Refining a minibinder against a CdiI immunity protein

The target is a CdiI immunity protein domain-containing protein from an unclassified Curtobacterium. Its binding site spans helices and loops, combining an aspartate-rich stretch with exposed hydrophobic side chains. All structures here are modeled, so every effect on binding is a prediction, not a measurement.

Target sequence: MSGIEKYRALVERSPSVRNLLAAEFNQDWDLDHPDVESVYASTIDQLEGRERDVYLEEAKLLQQELGEDDSVKGYMRYVGTGLSPMLDLGMTPKQWLDALVARLERG

Starting binder, 72 residues: PNVEELDPNSEEDREKLKQYLIAARRASIPLPRSFQEFIYYRYLKNDPDLKKEFAKLRARMKERRAEERAAQ

Modelled complex:
């Protein structure tokens, strides 16, 4: 399966995380939010119960299927996110994904 | 300058990059996100002066995007 085909299939299985990356972190997200924490506070930090579980399940699926920095970066580029783990957080793409899962687990 | 050809270990080339960033900021030249990541990853990690100028350029680019949105 090509990288593009893999990313397309994963987006179909991760629509909530795709929405976080493409819509909440749209290309101009930093005009409306001072930092990534502000986006999280208005989005995933507000999630409870099943809605939060769905995000967590999708993020864990992405952890499992992508595995490494190049694959996580490829998924993020395919989705078209305005979030850059390096520029916005000082993280590698895998570190970002791991941190997202950890944040969703701590509820 | 062709930023891809600069040697990140050369003080002379780091100075060339610094002047490029300053000039781009003064001219309000927007840089694509992937090019910003390339510069950051390749050249900036151990250079506080370059990091400072890079941050100023990013702030200017953000300001220009805000101005453009306001004018719509």
């Amino acid at each position: 399966m090509s990288g593009i085909e893999k990313y397309r299939a994963l987006v179909e299985r991760s629509p909530s995380v795709r929405n976080l990356l493409a819509a909440e972190f749209n290309q101009d997200w930093d005009l409306d939010h001072p930092d990534v924490e502000s986006v999280y506070a208005s989005t995933i930090d507000q999630l409870e119960g099943r809605e939060r579980d769905v995000y967590l399940e999708e993020a864990k699926l992405l952890q499992q299927e992508l595995g490494e920095d190049d694959s996580v970066k490829g998924y993020m580029r395919y989705v078209g996110t305005g979030l850059s783990p390096m520029l916005d957080l000082g993280m590698t793409p895998k570190q970002w994904l791991d941190a997202l899962v950890a944040r969703l687990e701590r509820g | 300058p062709n930023v891809e050809e600069l040697d990140p270990n050369s003080e002379e080339d780091r100075e060339k990059l610094k002047q490029y960033l300053i000039a781009a900021r003064r001219a309000s030249i927007p840089l694509p996100r992937s090019f910003q990541e390339f510069i950051y990853y390749r050249y900036l990690k151990n250079d506080p002066d370059l990091k400072k100028e890079f941050a100023k350029l990013r702030a200017r680019m953000k300001e220009r995007r805000a101005e453009e949105r306001a004018a719509q």

The binder's second helix lies against target Gly82, Ser84, Met86 and Leu87. Its third helix reaches from target Leu87 and Asp88 to the stretch between Gln27 and Asp32. Each trial mutates the best design so far, called the parent.

Trial 1 combines Glu37Arg and Arg69Met. Binder Glu37 hydrogen-bonds to target Ser84 and touches Leu87, while binder Arg69 rests on target Leu31 and pairs with Asp32. This form is predicted to perform far worse than the parent. It cannot be placed reliably on the target, and neither mutation can be blamed alone.

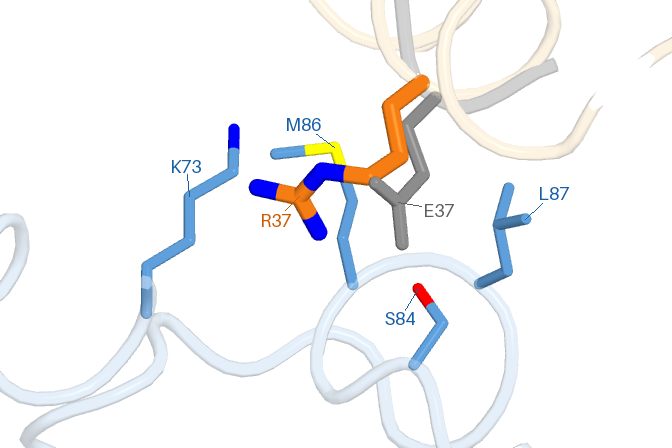
Glu37Arg overlaid on the parent's pose, with the old side chain gray, the new one orange, and target Lys73, Ser84, Met86 and Leu87 blue. The close-ups each come from a single predicted structure, whose polar contacts are dashed; the discussion ignores those that don't recur across predictions.

Trial 2 makes Arg33Leu. The arginine lies against target Gly82 and Ser84 and hydrogen-bonds to the Gly82 backbone. The variant is predicted to bind better and becomes the parent. Leucine gives up the hydrogen bond but still touches both residues, and binder Glu37 now nestles against target Ser84. A compact nonpolar side chain may suit this loop better.

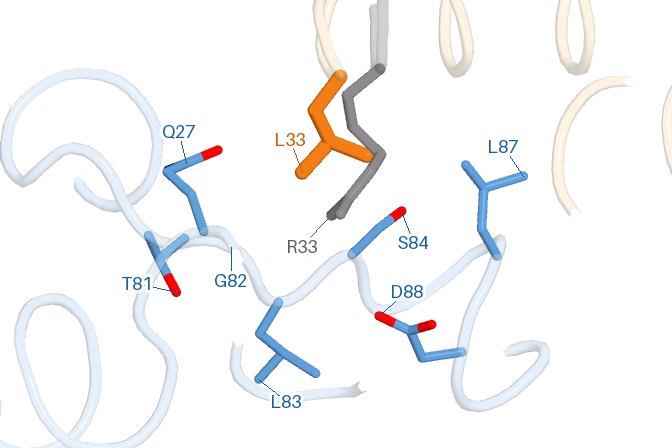
Arg33Leu beside target Gly82, Ser84 and their neighbors.

Trial 3 makes Ser34Glu, where the serine only grazes target Arg77. Introducing it is expected to leave binding about the same, so the parent stays. The glutamate forms a salt bridge with Arg77, a gain perhaps offset by the cost of stripping water from the charges.

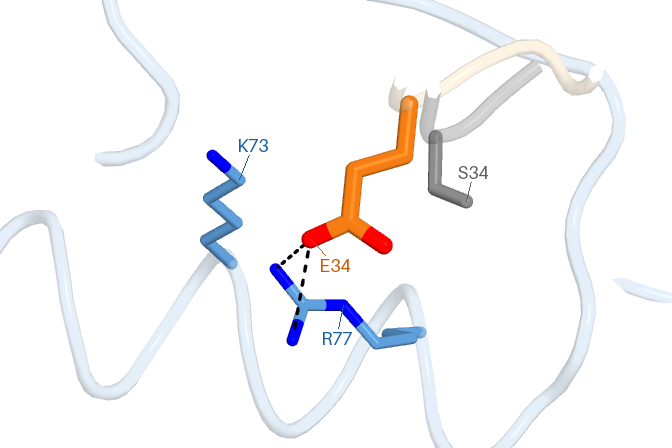
Ser34Glu with target Lys73 and Arg77.

Trial 4 makes Arg58Met in the third helix, where the arginine leans on target Leu87 and forms a salt bridge with Asp88. Compared with the parent, the variant has weaker predicted binding. Methionine finds no lasting contact, and binder Leu33 loses target Gly82. An uncharged chain probably cannot replace the attraction to Asp88.

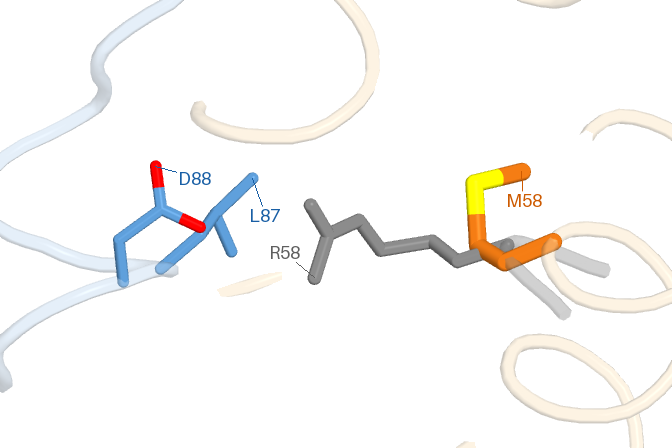
Arg58Met with target Leu87 and Asp88.

Trial 5 makes Leu33Glu, replacing the leucine that covers target Gly82 and Ser84. In the model, this form performs worse than the parent. Glutamate only brushes Ser84 and Leu87. Binder Gln36 gains contact with target Leu87, while binder Glu37 trades its packing against target Ser84 for a salt bridge to Lys73. A charge at position 33 seems poorly matched to the uncharged loop surface.

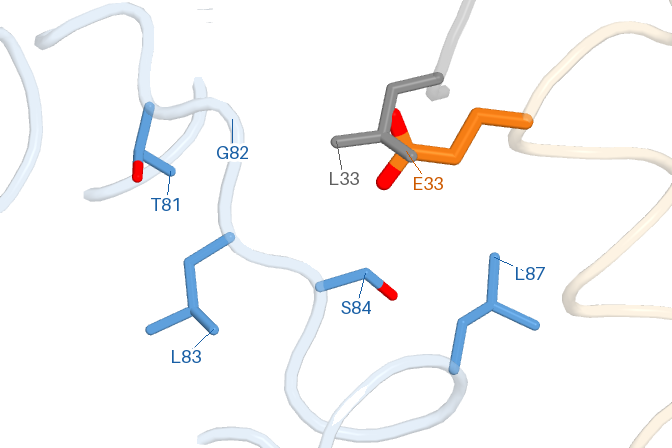
Leu33Glu near target Gly82, Ser84 and Leu87.

Trial 6 pairs Leu33Gln with Phe54Asp. The leucine sits on target Gly82 and Ser84, and the phenylalanine, in the third helix, on Leu87. The variant is predicted to bind far worse and is dropped. The binder shifts, Gln33 holds no contact, and Asp54 scarcely reaches target Leu87, which also loses binder Tyr40 and Arg58. Lost hydrophobic packing is a plausible cause, though each mutation's share is unknown.

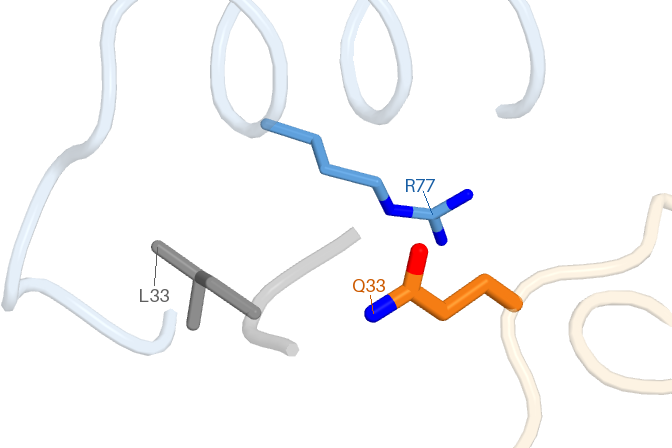
Leu33Gln with target Arg77, the parent overlaid on the variant's pose.

Trial 7 makes Tyr41Asp in the second helix, where the tyrosine rests against target Met86. Introducing it raises predicted binding, and Asp41 joins Leu33 in the parent. Aspartate touches the same methionine, so the contacts do not explain the gain.

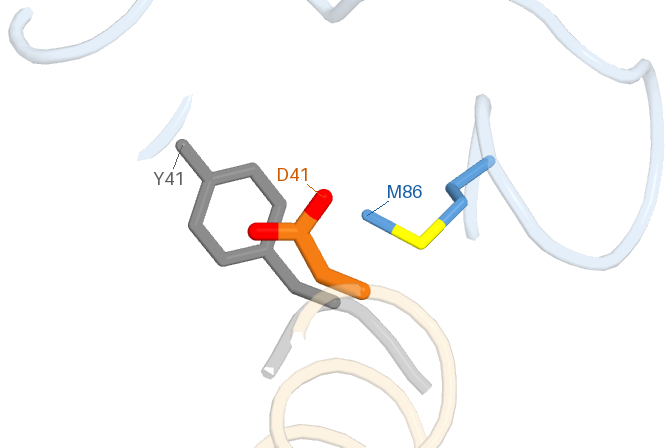
Tyr41Asp beside target Met86.

Trial 8 combines Glu37Trp and Lys62Thr. In this parent, Glu37 forms a salt bridge with target Arg77 as well as engaging Ser84 and Leu87. Binder Lys62, in the third helix, lies along target Asp30 and Leu31 and hydrogen-bonds to the Asp30 backbone. Next to the parent, the variant is computed to bind far more weakly. No dependable bound arrangement emerges, possibly because both polar anchors change at once.

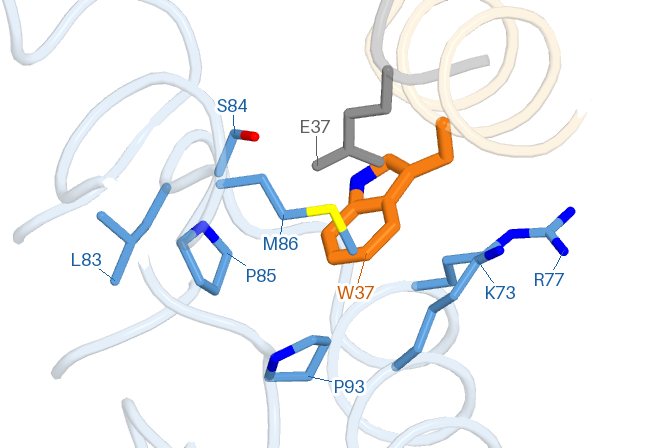
Glu37Trp among target residues including Arg77, Ser84 and Met86.

Trial 9 makes Lys62Ile alone, replacing that same lysine at target Asp30 and Leu31. This form is predicted to perform worse than the parent. Isoleucine still touches Asp30 but loses Leu31 and the hydrogen bond, suggesting that lysine's reach and amino group both help.

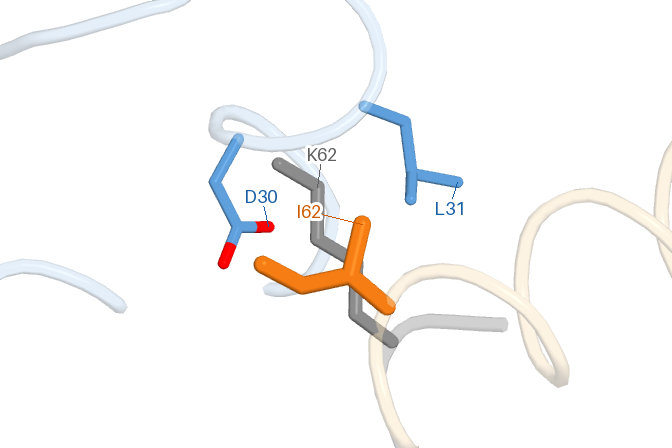
Lys62Ile with target Asp30 and Leu31.

Trial 10 pairs Asp41Ile, at the contact with target Met86, and Lys62Tyr, at the contact with Asp30 and Leu31. The variant is dropped, as its predicted binding is far worse. Tyrosine keeps the packing without the hydrogen bond, Ile41 loses Met86, and binder Arg58 lets go of target Leu87 and Asp88. The damage may be spread across these sites.

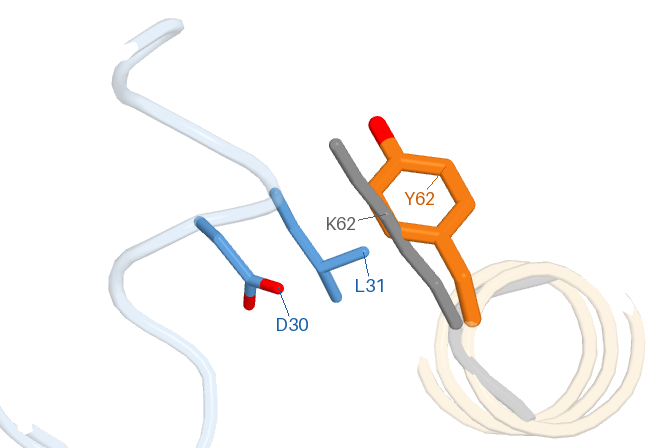
Lys62Tyr with target Asp30 and Leu31.

Trial 11 makes Glu37Leu alone, changing the residue that engages target Arg77, Ser84 and Leu87. Introducing it is expected to lower binding sharply. Leucine retains only Leu87, and binder Leu33 and Asp41 lose their contacts too. The carboxylate's salt bridge and hydrogen bond probably hold this part of the second helix against the target.

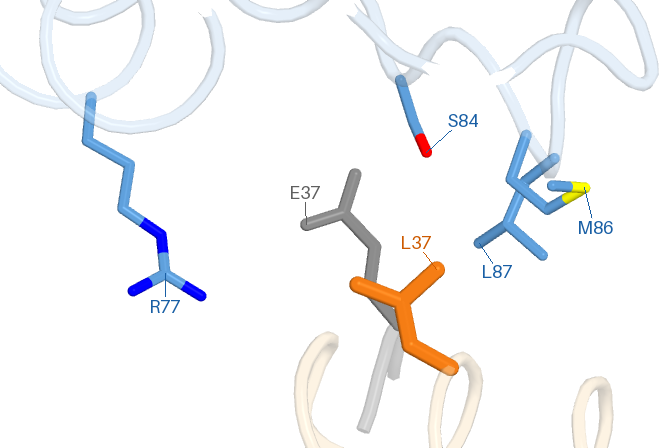
Glu37Leu with target Arg77, Ser84, Met86 and Leu87.

Trial 12 combines Leu33Asp, at target Gly82 and Ser84, with Arg58Leu, at Leu87 and Asp88. Relative to the parent, modeled binding is far weaker. Asp33 merely skims target Gln27, Leu58 makes no lasting contact, and binder Lys62 loses its packing against target Asp30. This fits the separate penalties seen for a charge at position 33 and for removing Arg58.

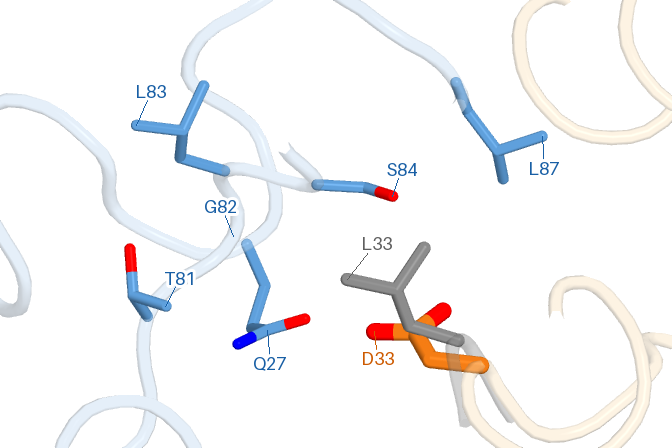
Leu33Asp near target Gln27, Gly82 and Ser84.

Trial 13 makes Ala66Arg in the third helix, where alanine lightly touches target Leu31. This form is predicted to perform on a par with the parent, which is retained. Arginine also only grazes Leu31, so its charge apparently finds no partner.

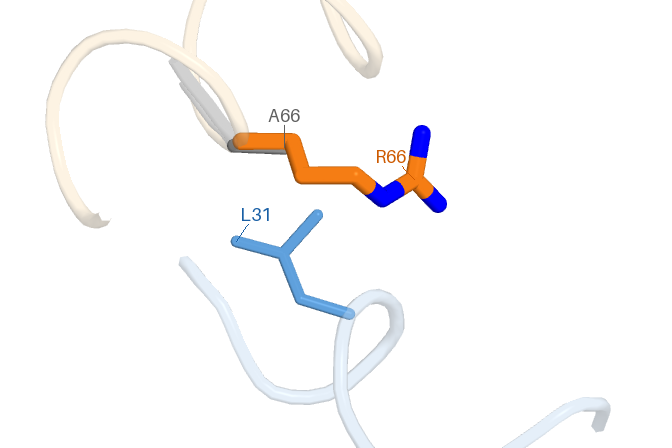
Ala66Arg beside target Leu31.

Trial 14 makes Arg65Leu. The arginine hydrogen-bonds to the backbone of target Gln27 and forms salt bridges with Asp28 and Asp30. The variant is predicted to bind far worse and is set aside. Leucine makes only glancing contact with Asp28 and Leu31, and presumably leaves this acidic patch without a complementary charge.

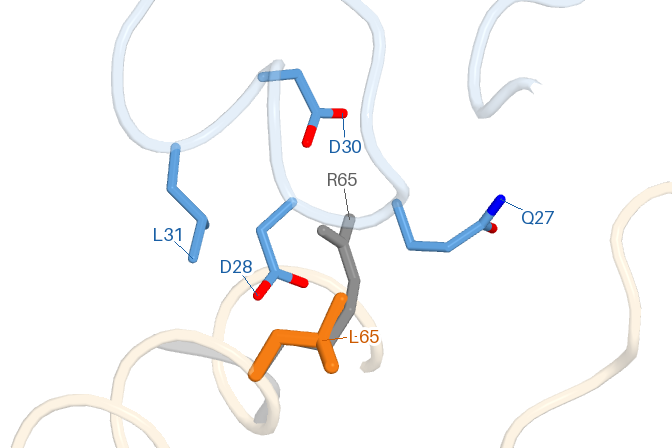
Arg65Leu with target Gln27, Asp28, Asp30 and Leu31.

Trial 15 makes Arg58Met in the parent that now carries Asp41, where the arginine still engages target Leu87 and Asp88. Introducing it lowers predicted binding, as in trial 4. Methionine again holds no contact, and binder Leu33 and Glu37 lose packing against target Gly82 and Ser84, respectively. Arg58 may therefore help seat the neighboring helix.

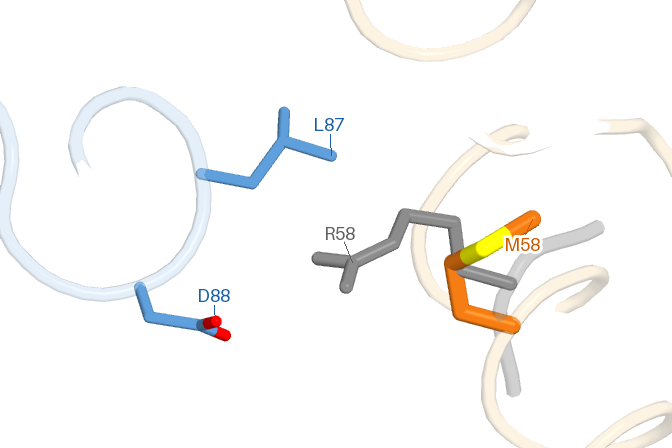
Arg58Met beside target Leu87 and Asp88.

Trial 16 pairs Leu44Val in the second helix with Glu68Val in the third. Neither original residue has a lasting target contact. Compared with the parent, the variant is predicted to bind more tightly, and both mutations are kept. Neither valine engages the target, although binder Glu37 now touches target Met86. The effect may be indirect and cannot be assigned to either mutation.

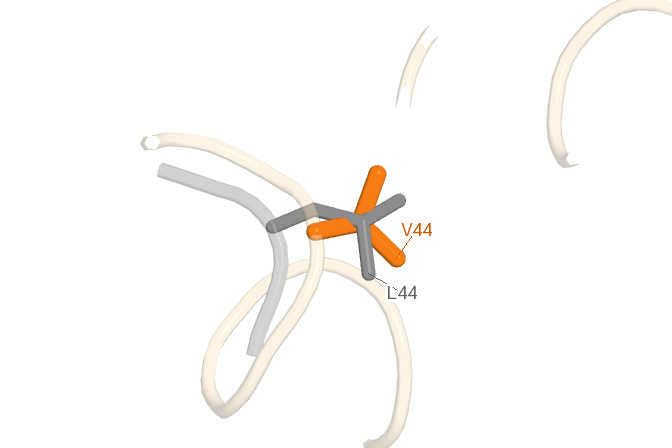
Leu44Val, with no target residue close enough to draw.

The best design overall carries Arg33Leu, Tyr41Asp, Leu44Val and Glu68Val. Its interface is modeled with confidence, and it is predicted to bind far better than the starting binder.

Final sequence: PNVEELDPNSEEDREKLKQYLIAARRASIPLPLSFQEFIYDRYVKNDPDLKKEFAKLRARMKERRAEVRAAQ

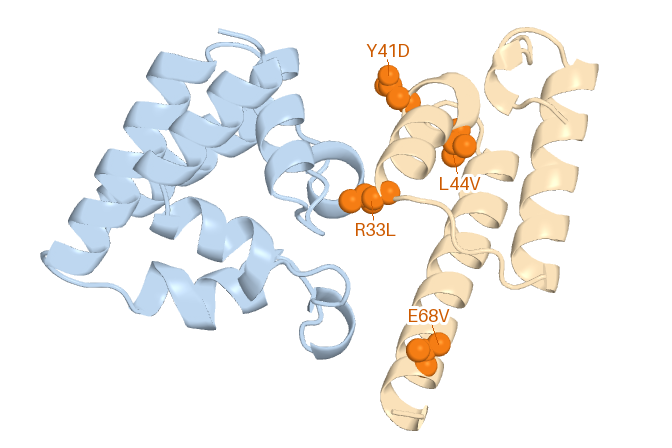
The final complex, with the target pale blue, the binder pale orange and the mutated side chains as orange spheres.

The predictions favor a binder with well-placed charged anchors: glutamate at position 37 for target Arg77 and Ser84, and arginine at 65 for target Gln27, Asp28 and Asp30. Arginine at 58, facing target Asp88, and lysine at 62, reaching the Asp30 backbone, support them. Nonpolar replacements at any of these positions are best avoided, especially at 37 and 65.

Around those anchors, the predictions prefer leucine over a charged residue at position 33, and aspartate over tyrosine at 41. Binder Tyr40 and Phe54 cover the target's hydrophobic Met86 and Leu87 patch, and binder Arg69 pairs with target Asp32, though none of them is tested alone. The valines at 44 and 68 are favored as a pair, while added charges at the peripheral positions 34 and 66 bring no predicted gain.